Mutating a minibinder against the molybdopterin synthase catalytic subunit

The surface covered by this binder lay on the catalytic subunit of molybdopterin synthase from an Omnitrophica bacterium. It ran from a short helical stretch, across strands bearing aliphatic and aromatic side chains, to a loop near the C-terminus, with charged residues toward either end. The 66-residue minibinder faced it with its second and third helices and the loop between them. All structures and binding effects described here were predicted by computer, and none was measured.

Target sequence: MFILQENPIDIASFKNTGAPADGGADGALVTFEGIVRADQHGSGKACLPDRQVSVLQYIADTPACSAEGEKIVAEALSLFPVTRAVCVQRVGKLNVGETAVWIGVWAGHRDEAFKASRYIIEEVKKRLLIWKKEFFADGTSDWVRGCQHEVKI

Starting binder sequence: GAEAALARMKELIQDEDGKYTASERDRKMLDILEEFLRSEGAKDEEARRQALLLMEQFVRRIEEER

Computed backbone of the complex, before any changes:
């Protein structure tokens, strides 16, 4: 399951809503959280020490981004012997400290849960086209620029 | 470039009178991208590249829906 949403992620709800199909077949749940940091992201210059991020705005073409995210989760379910996989990605404005992405993978065994979780986060970072605007504590704003590799949220 | 991609987006989602023929979501995306191109941020090469990628994805999706 892949979800693109503006509202804060209710992690407990997603852990419960997709409860495993039956009878305690799952022996592992692996989770990942990407968290919004105060550091500047890929500004095209070295991070400016006097400008801390207060809000990060995520911008995406929702139908196209959702379709690609759904493909990524489906691939993980096909490639790895896991029971269930959930990825929830935020869009819109997030405060520093908010969870920007949550991934949960259930499997019979931990190794496959780790592998599928790693696959999902790496493919999300590589394939989802999400544009970012940084809002700074001093009231200025700037579009994320520079490095192609995203700093982990 | 980015200005040409924006013009293509407008062509795809606006009629001859400039009225939107697409969803509120698609209209908001056009507004964000138009605001970007008018801003000082549009002078940054990487920011323009990211915006162009987003515009190209948008255009491809709308063309596929038609």
């Amino acid at each position: 399951m892949f979800i693109l949403q503006e509202n804060p992620i209710d992690i407990a709800s997603f852990k419960n809503t997709g409860a495993p199909a039956d009878g305690g077949a799952d022996g592992a749940l692996v989770t990942f959280e990407g968290i919004v940091r105060a550091d500047q992201h890929g500004s095209g210059k070295a991070c400016l020490p006097d400008r801390q991020v207060s809000v990060l705005q995520y911008i995406a073409d929702t139908p196209a981004c959702s379709a690609e995210g759904e493909k990524i989760v489906a691939e993980a379910l096909s490639l790895f012997p896991v029971t269930r996989a959930v990825c929830v990605q935020r869009v819109g404005k997030l405060n520093v400290g908010e969870t920007a992405v949550w991934i949960g993978v259930w499997a019979g065994h931990r190794d496959e849960a780790f592998k599928a979780s790693r696959y999902i986060i790496e493919e999300v970072k590589k394939r989802l086209l999400i544009w970012k605007k940084e809002f700074f504590a001093d009231g200025t704003s700037d579009w994320v620029r520079g490095c192609q590799h995203e700093v982990k949220i | 470039g980015a200005e040409a991609a924006l013009a293509r987006m407008k062509e795809l989602i606006q009629d001859e009178d400039g009225k939107y023929t697409a969803s509120e979501r698609d209209r908001k995306m056009l507004d964000i991208l138009e605001e970007f191109l008018r801003s000082e941020g549009a002078k940054d090469e990487e920011a323009r590249r990211q915006a162009l990628l987003l515009m190209e994805q948008f255009v491809r999706r709308i063309e596929e829906e038609r």

In the starting model, the binder's M29, I32, L33, F36, A51, L53 and L54 lay over a patch formed by the target's I59, A60, L129, W131 and W143. On one flank, binder R61 made a salt bridge with target D61, and on the other, binder D44 paired with target R145. Each variant carried one mutation in the binder and was compared with the current lead, the best design up to that point.

Variant 1. A47→D had a predicted effect that was unfavorable for binding. The original alanine, in helix 3, only grazed the target's W131, W143 and V144. The aspartate formed a salt bridge with target K45, but it also put a negative charge in the neighborhood of target D142. Repulsion, or the cost of stripping water from a carboxylate, may have outweighed the new pairing. The starting design remained the current lead.

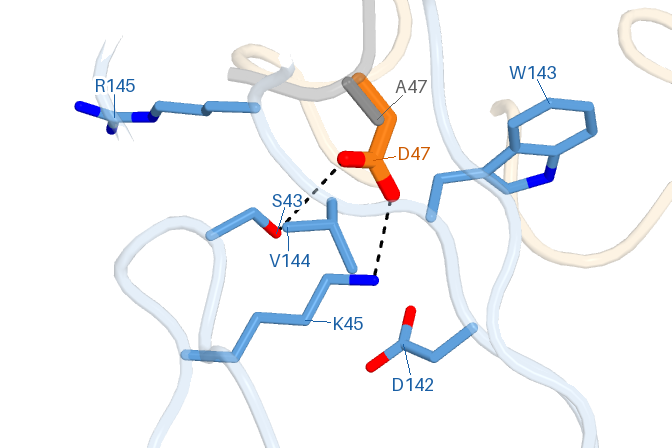
A47→D near target K45, D142 and W143, with the old side chain in gray, the new one in orange and target residues in blue. Throughout, dashed lines are the polar contacts of just the one model drawn; the discussion ignores those that don't recur across predictions.

Variant 2. With A47→V introduced, the predicted affinity for the target fell sharply. Where alanine had made light contact, valine left the complex without a reliable binding pose, so no new contacts could be read. Valine branches right beside the backbone and is a poorer helix former than alanine, and either property could have mattered. The mutation was dropped.

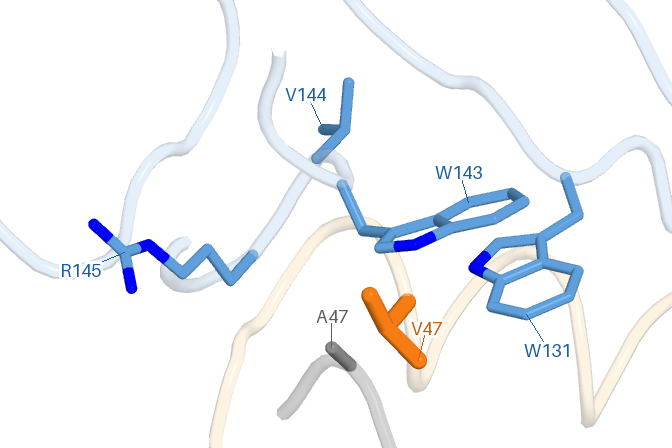
A47→V laid onto the earlier design's pose, with target W131, W143, V144 and R145.

Variant 3. A47→K came out ahead of the current lead in the prediction. The lysine replaced alanine's faint contacts with a salt bridge to target D142 and packing against target W143 and R145. Binder E35 also paired with target K133 and binder Q50 reached target G146, while binder L33 left target W131. Unlike aspartate or valine, lysine offers a long, unbranched stem with a positive tip, which probably let it lie along the surface and reach the acid. This variant became the current lead.

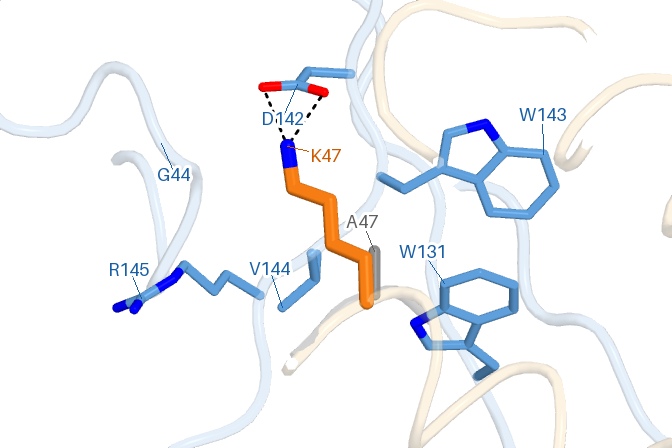
A47→K with target W131, D142, W143 and R145.

Variant 4. Carrying F58→P, the modelled complex appeared much less stable than the current lead. The phenylalanine, in helix 3, had only brushed target D61. The proline packed against that residue, as did binder Q57, but binder R61 lost its packing on target D61 and A64. Proline cannot donate the backbone hydrogen bond that a helix needs, so it likely distorted the turn presenting R61. It was not kept.

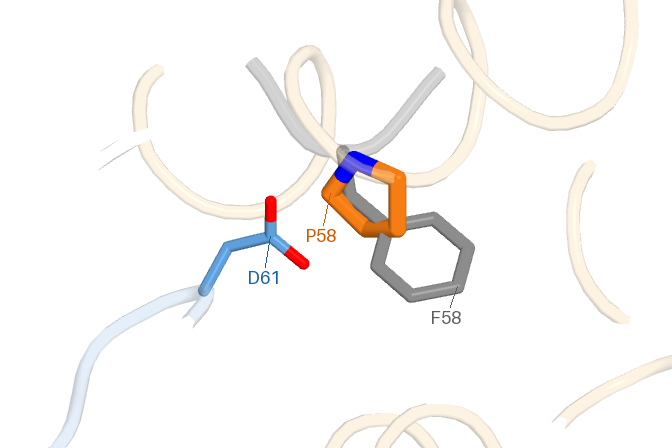
F58→P beside target D61.

Variant 5. Q50→Y, in helix 3, represented no real change from the current lead in predicted binding. The glutamine had rested on target W131 and G146. The tyrosine kept both, added target L129 and I130, and made a hydrogen bond to the I130 backbone. These extra contacts did not explain the flat result, and Q50 stayed.

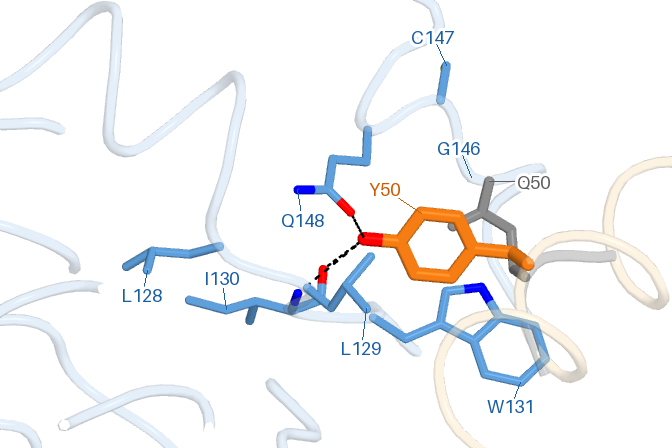
Q50→Y with target L129, I130, W131 and G146.

Variant 6. The computed effect of R25→E was neutral for binding. The arginine, in helix 2, had packed against target T62 and P63, whereas the glutamate only skimmed T62. Since both the loss of packing and the reversal of charge were tolerated, this edge contact seemed to contribute little. The current lead was unchanged.

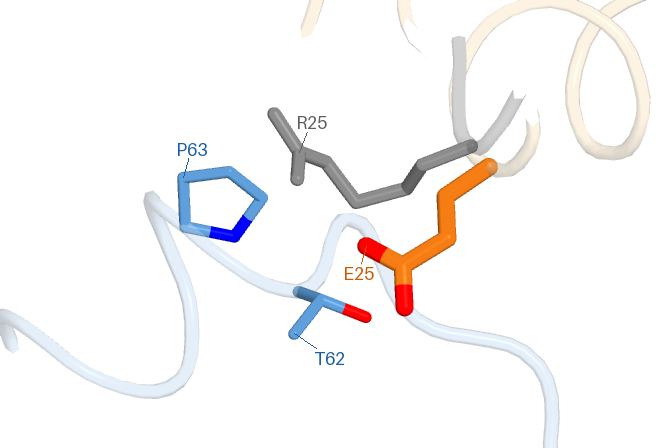
R25→E near target T62 and P63.

Variant 7. With R61→K in place, the predicted affinity dropped steeply. The binder's arginine, late in helix 3, had packed against target D61, P63 and A64 and made the salt bridge to D61. With lysine, no dependable pose emerged. The charge was the same, which suggested that arginine's longer reach and flat guanidinium group, with its several hydrogen-bond donors, were what mattered. The arginine was retained.

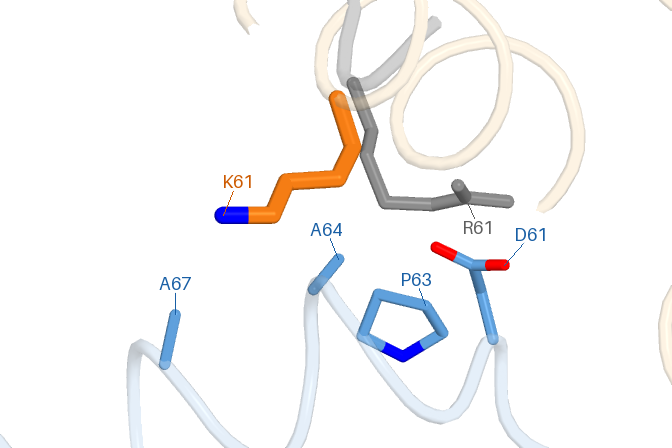
R61→K with target D61, P63 and A64.

Variant 8. A51→L was predicted to fall behind the current lead. Both residues packed on target W131 from helix 3, so the larger one found no new partner, and binder L54 lost its contact with target L129. Alanine probably already filled the available space, with leucine nudging the helix away from the surface. The mutation was discarded.

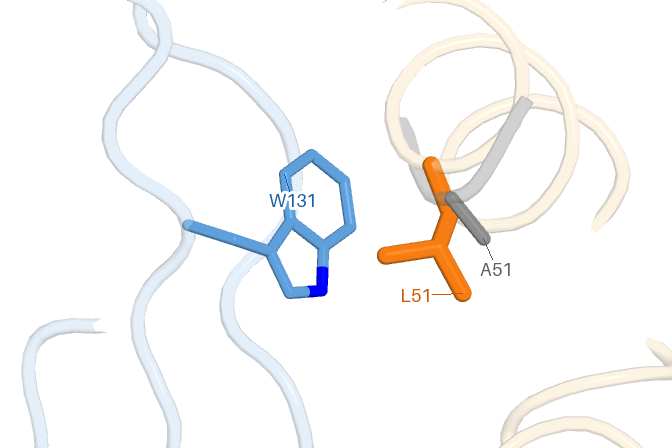
A51→L against target W131.

Variant 9. With F36→M, the complex appeared less stable in the model than the current lead. Methionine touched the same two target tryptophans, W131 and W143, that the phenylalanine had reached from helix 2. Binder K47 gained contact with target W131, but the salt bridge from binder E35 to target K133 disappeared. A rigid aromatic ring presumably fitted the tryptophans better than a flexible chain did, and F36 stayed.

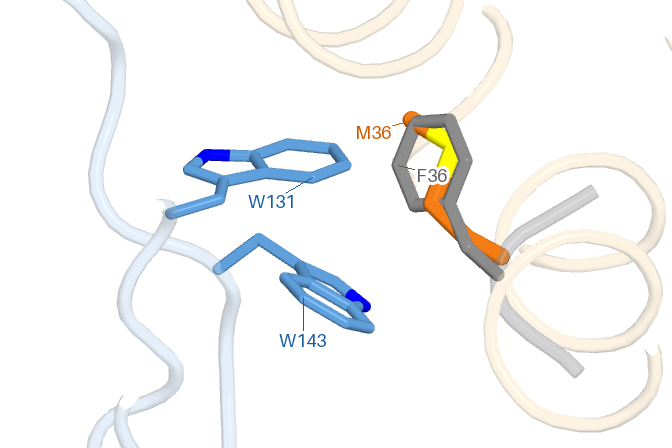
F36→M with target W131 and W143.

Variant 10. M29→F was a predicted improvement on the current lead. The methionine, in helix 2, had packed on target I59 and A60, and the phenylalanine extended that contact to target D61. Elsewhere, binder L33 returned to target W131, and binder E35 and S39 settled against target W143 as binder I32 left it. The broad ring plausibly covered this patch more fully and reseated the helix. The design carrying A47→K/M29→F became the current lead.

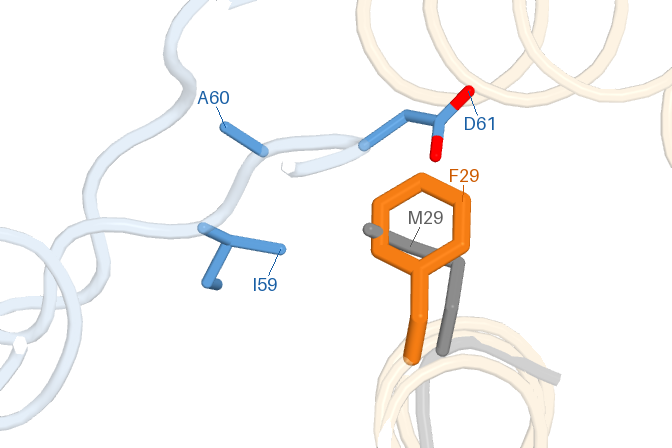
M29→F with target I59, A60 and D61.

Variant 11. G41→S was computed to be strongly unfavorable for binding. Neither residue made lasting contact with the target from the loop between helices 2 and 3. Even so, the pose shifted: binder E35 and S39 came off target W143, and binder D44 stopped packing on target R145. Glycine allows backbone angles that other residues resist, and the loop may have needed them to position its neighbors. The glycine was kept.

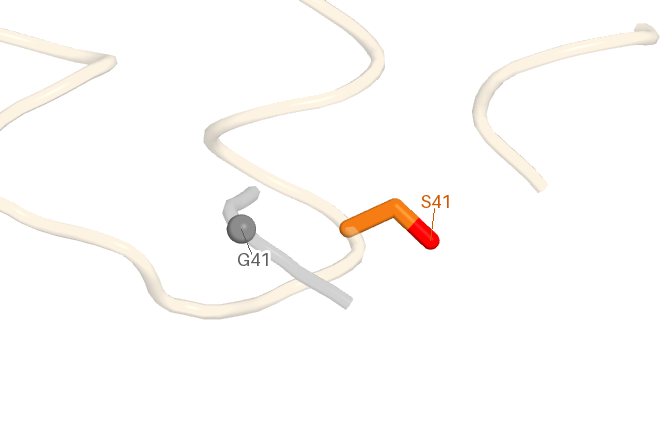
G41→S, with the old binder laid onto the new pose and no target residue close enough to be drawn.

Variant 12. After R49→L, the predicted affinity held about steady. The arginine, in helix 3, had only fleetingly met target G146, C147 and Q148, and the leucine made no consistent contact. Binder E46 gained a salt bridge with target R145, while binder L54 lost target I59. The position appeared peripheral, and the mutation was not adopted.

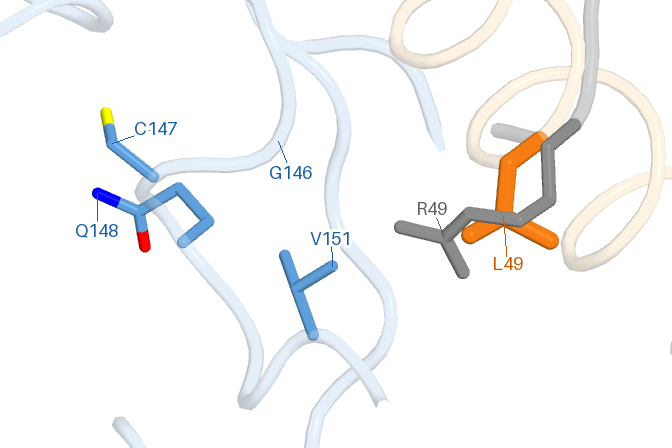
R49→L near target G146, C147 and Q148.

Variant 13. E46→W came out roughly level with the current lead in the prediction. The glutamate, early in helix 3, had packed on target R145, and the tryptophan added target G146. Binder I32 reached target W143 and binder K47 hydrogen-bonded to its backbone, but binder E35 and S39 left that residue and binder L33 left target W131. Gains and losses may simply have cancelled, and E46 stayed.

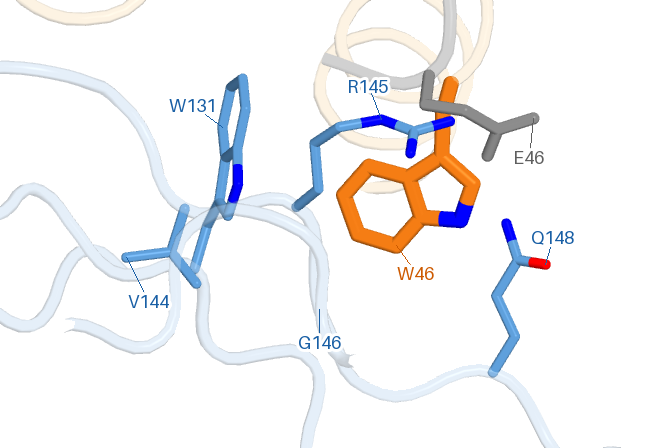
E46→W with target R145 and G146.

Variant 14. Carrying D26→N, the complex was predicted to be far less stable than the current lead. The aspartate, in helix 2, sat close to target D61, so removing its charge might have been expected to relieve repulsion. Instead, no trustworthy pose was found. The interface contacts did not account for this, although the aspartate might have helped organize the binder's own structure. It was retained.

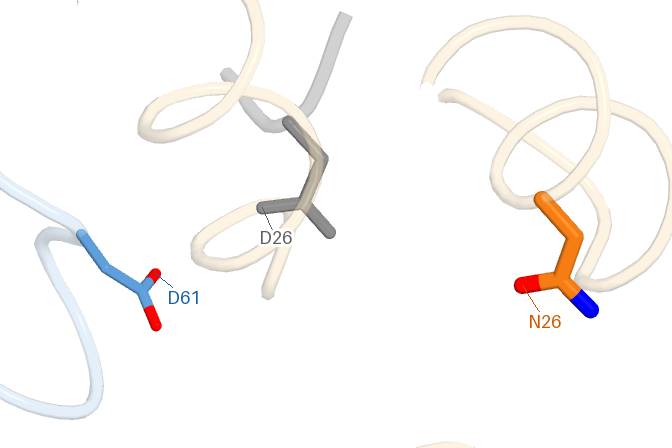
D26→N laid onto the earlier design's pose, beside target D61.

Variant 15. F58→W amounted to no clear change from the current lead in modelled binding. In this background the phenylalanine packed on target D61, and the tryptophan did the same. Binder R25 gained a hydrogen bond to target T62, and binder I32 replaced E35 and S39 on target W143. Set beside the proline result, this suggested that an intact helix mattered more here than ring size. F58 was kept.

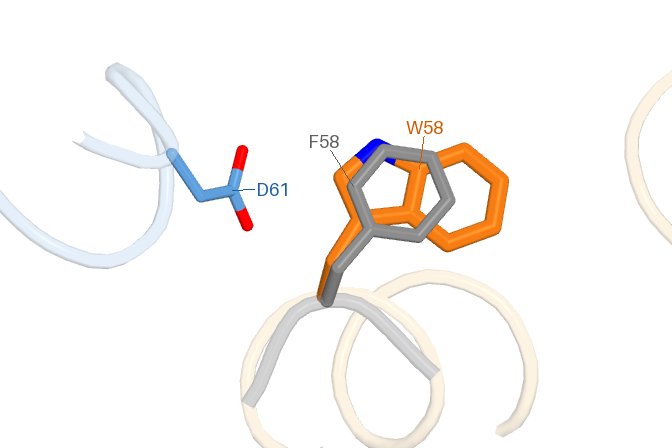
F58→W beside target D61.

Variant 16. The predicted effect of L54→G was highly unfavorable for binding. From helix 3, the leucine had spanned target I59, L129 and W131, whereas glycine scarcely reached the last two. Binder F29 gained target W131 and binder K47 bonded to the backbone of target W143, but binder F36 lost W131, and binder E35 and S39 lost W143. The mutation probably both hollowed out the hydrophobic center and loosened the helix, and it was rejected.

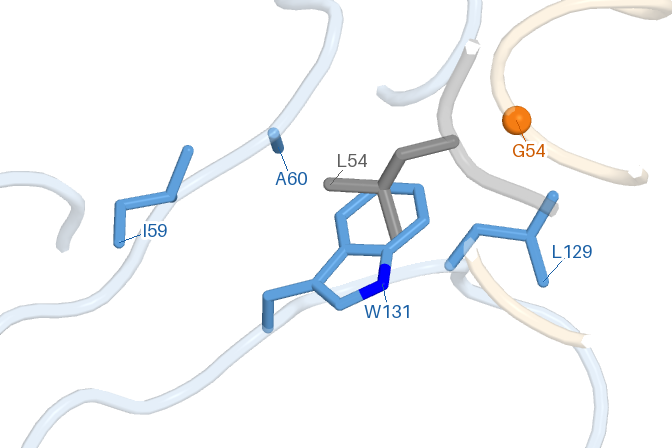
L54→G with target I59, A60, L129 and W131.

The best design overall was variant 10, carrying A47→K/M29→F. It was predicted to bind far better than the starting design, with a confidently modelled interface.

Final binder sequence: GAEAALARMKELIQDEDGKYTASERDRKFLDILEEFLRSEGAKDEEKRRQALLLMEQFVRRIEEER

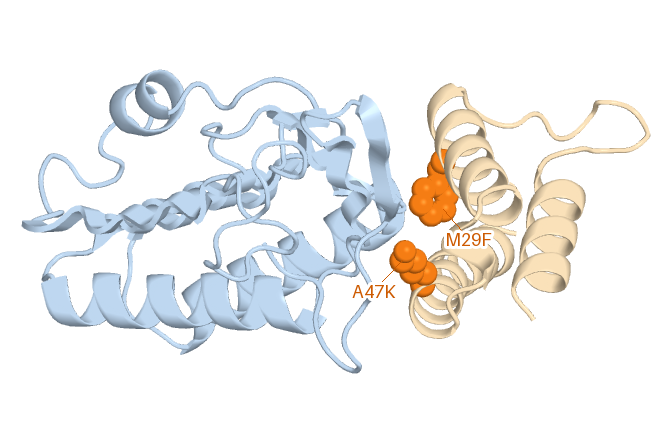
The whole final complex, with the target in pale blue, the binder in pale orange and the side chains that differ from the start as orange spheres.

For this target, the predictions favored a closely fitted hydrophobic center with a salt bridge on each flank. In the center, they preferred phenylalanine at binder position 29 over target I59 and A60, phenylalanine at 36 against target W131 and W143, leucine at 54 across target I59, L129 and W131, and a small alanine at 51. On the flanks, they favored lysine at binder position 47 reaching target D142 and arginine at 61 paired with target D61. Binder G41 and D26 were best left alone, although neither had an obviously helpful target contact, while the substitutions tried at 25, 46, 49 and 50 made little difference. The changes to avoid were aspartate or valine at 47, extra bulk at 51, proline at 58, loss of the ring at 36 or the side chain at 54, and lysine as a stand-in for arginine at 61.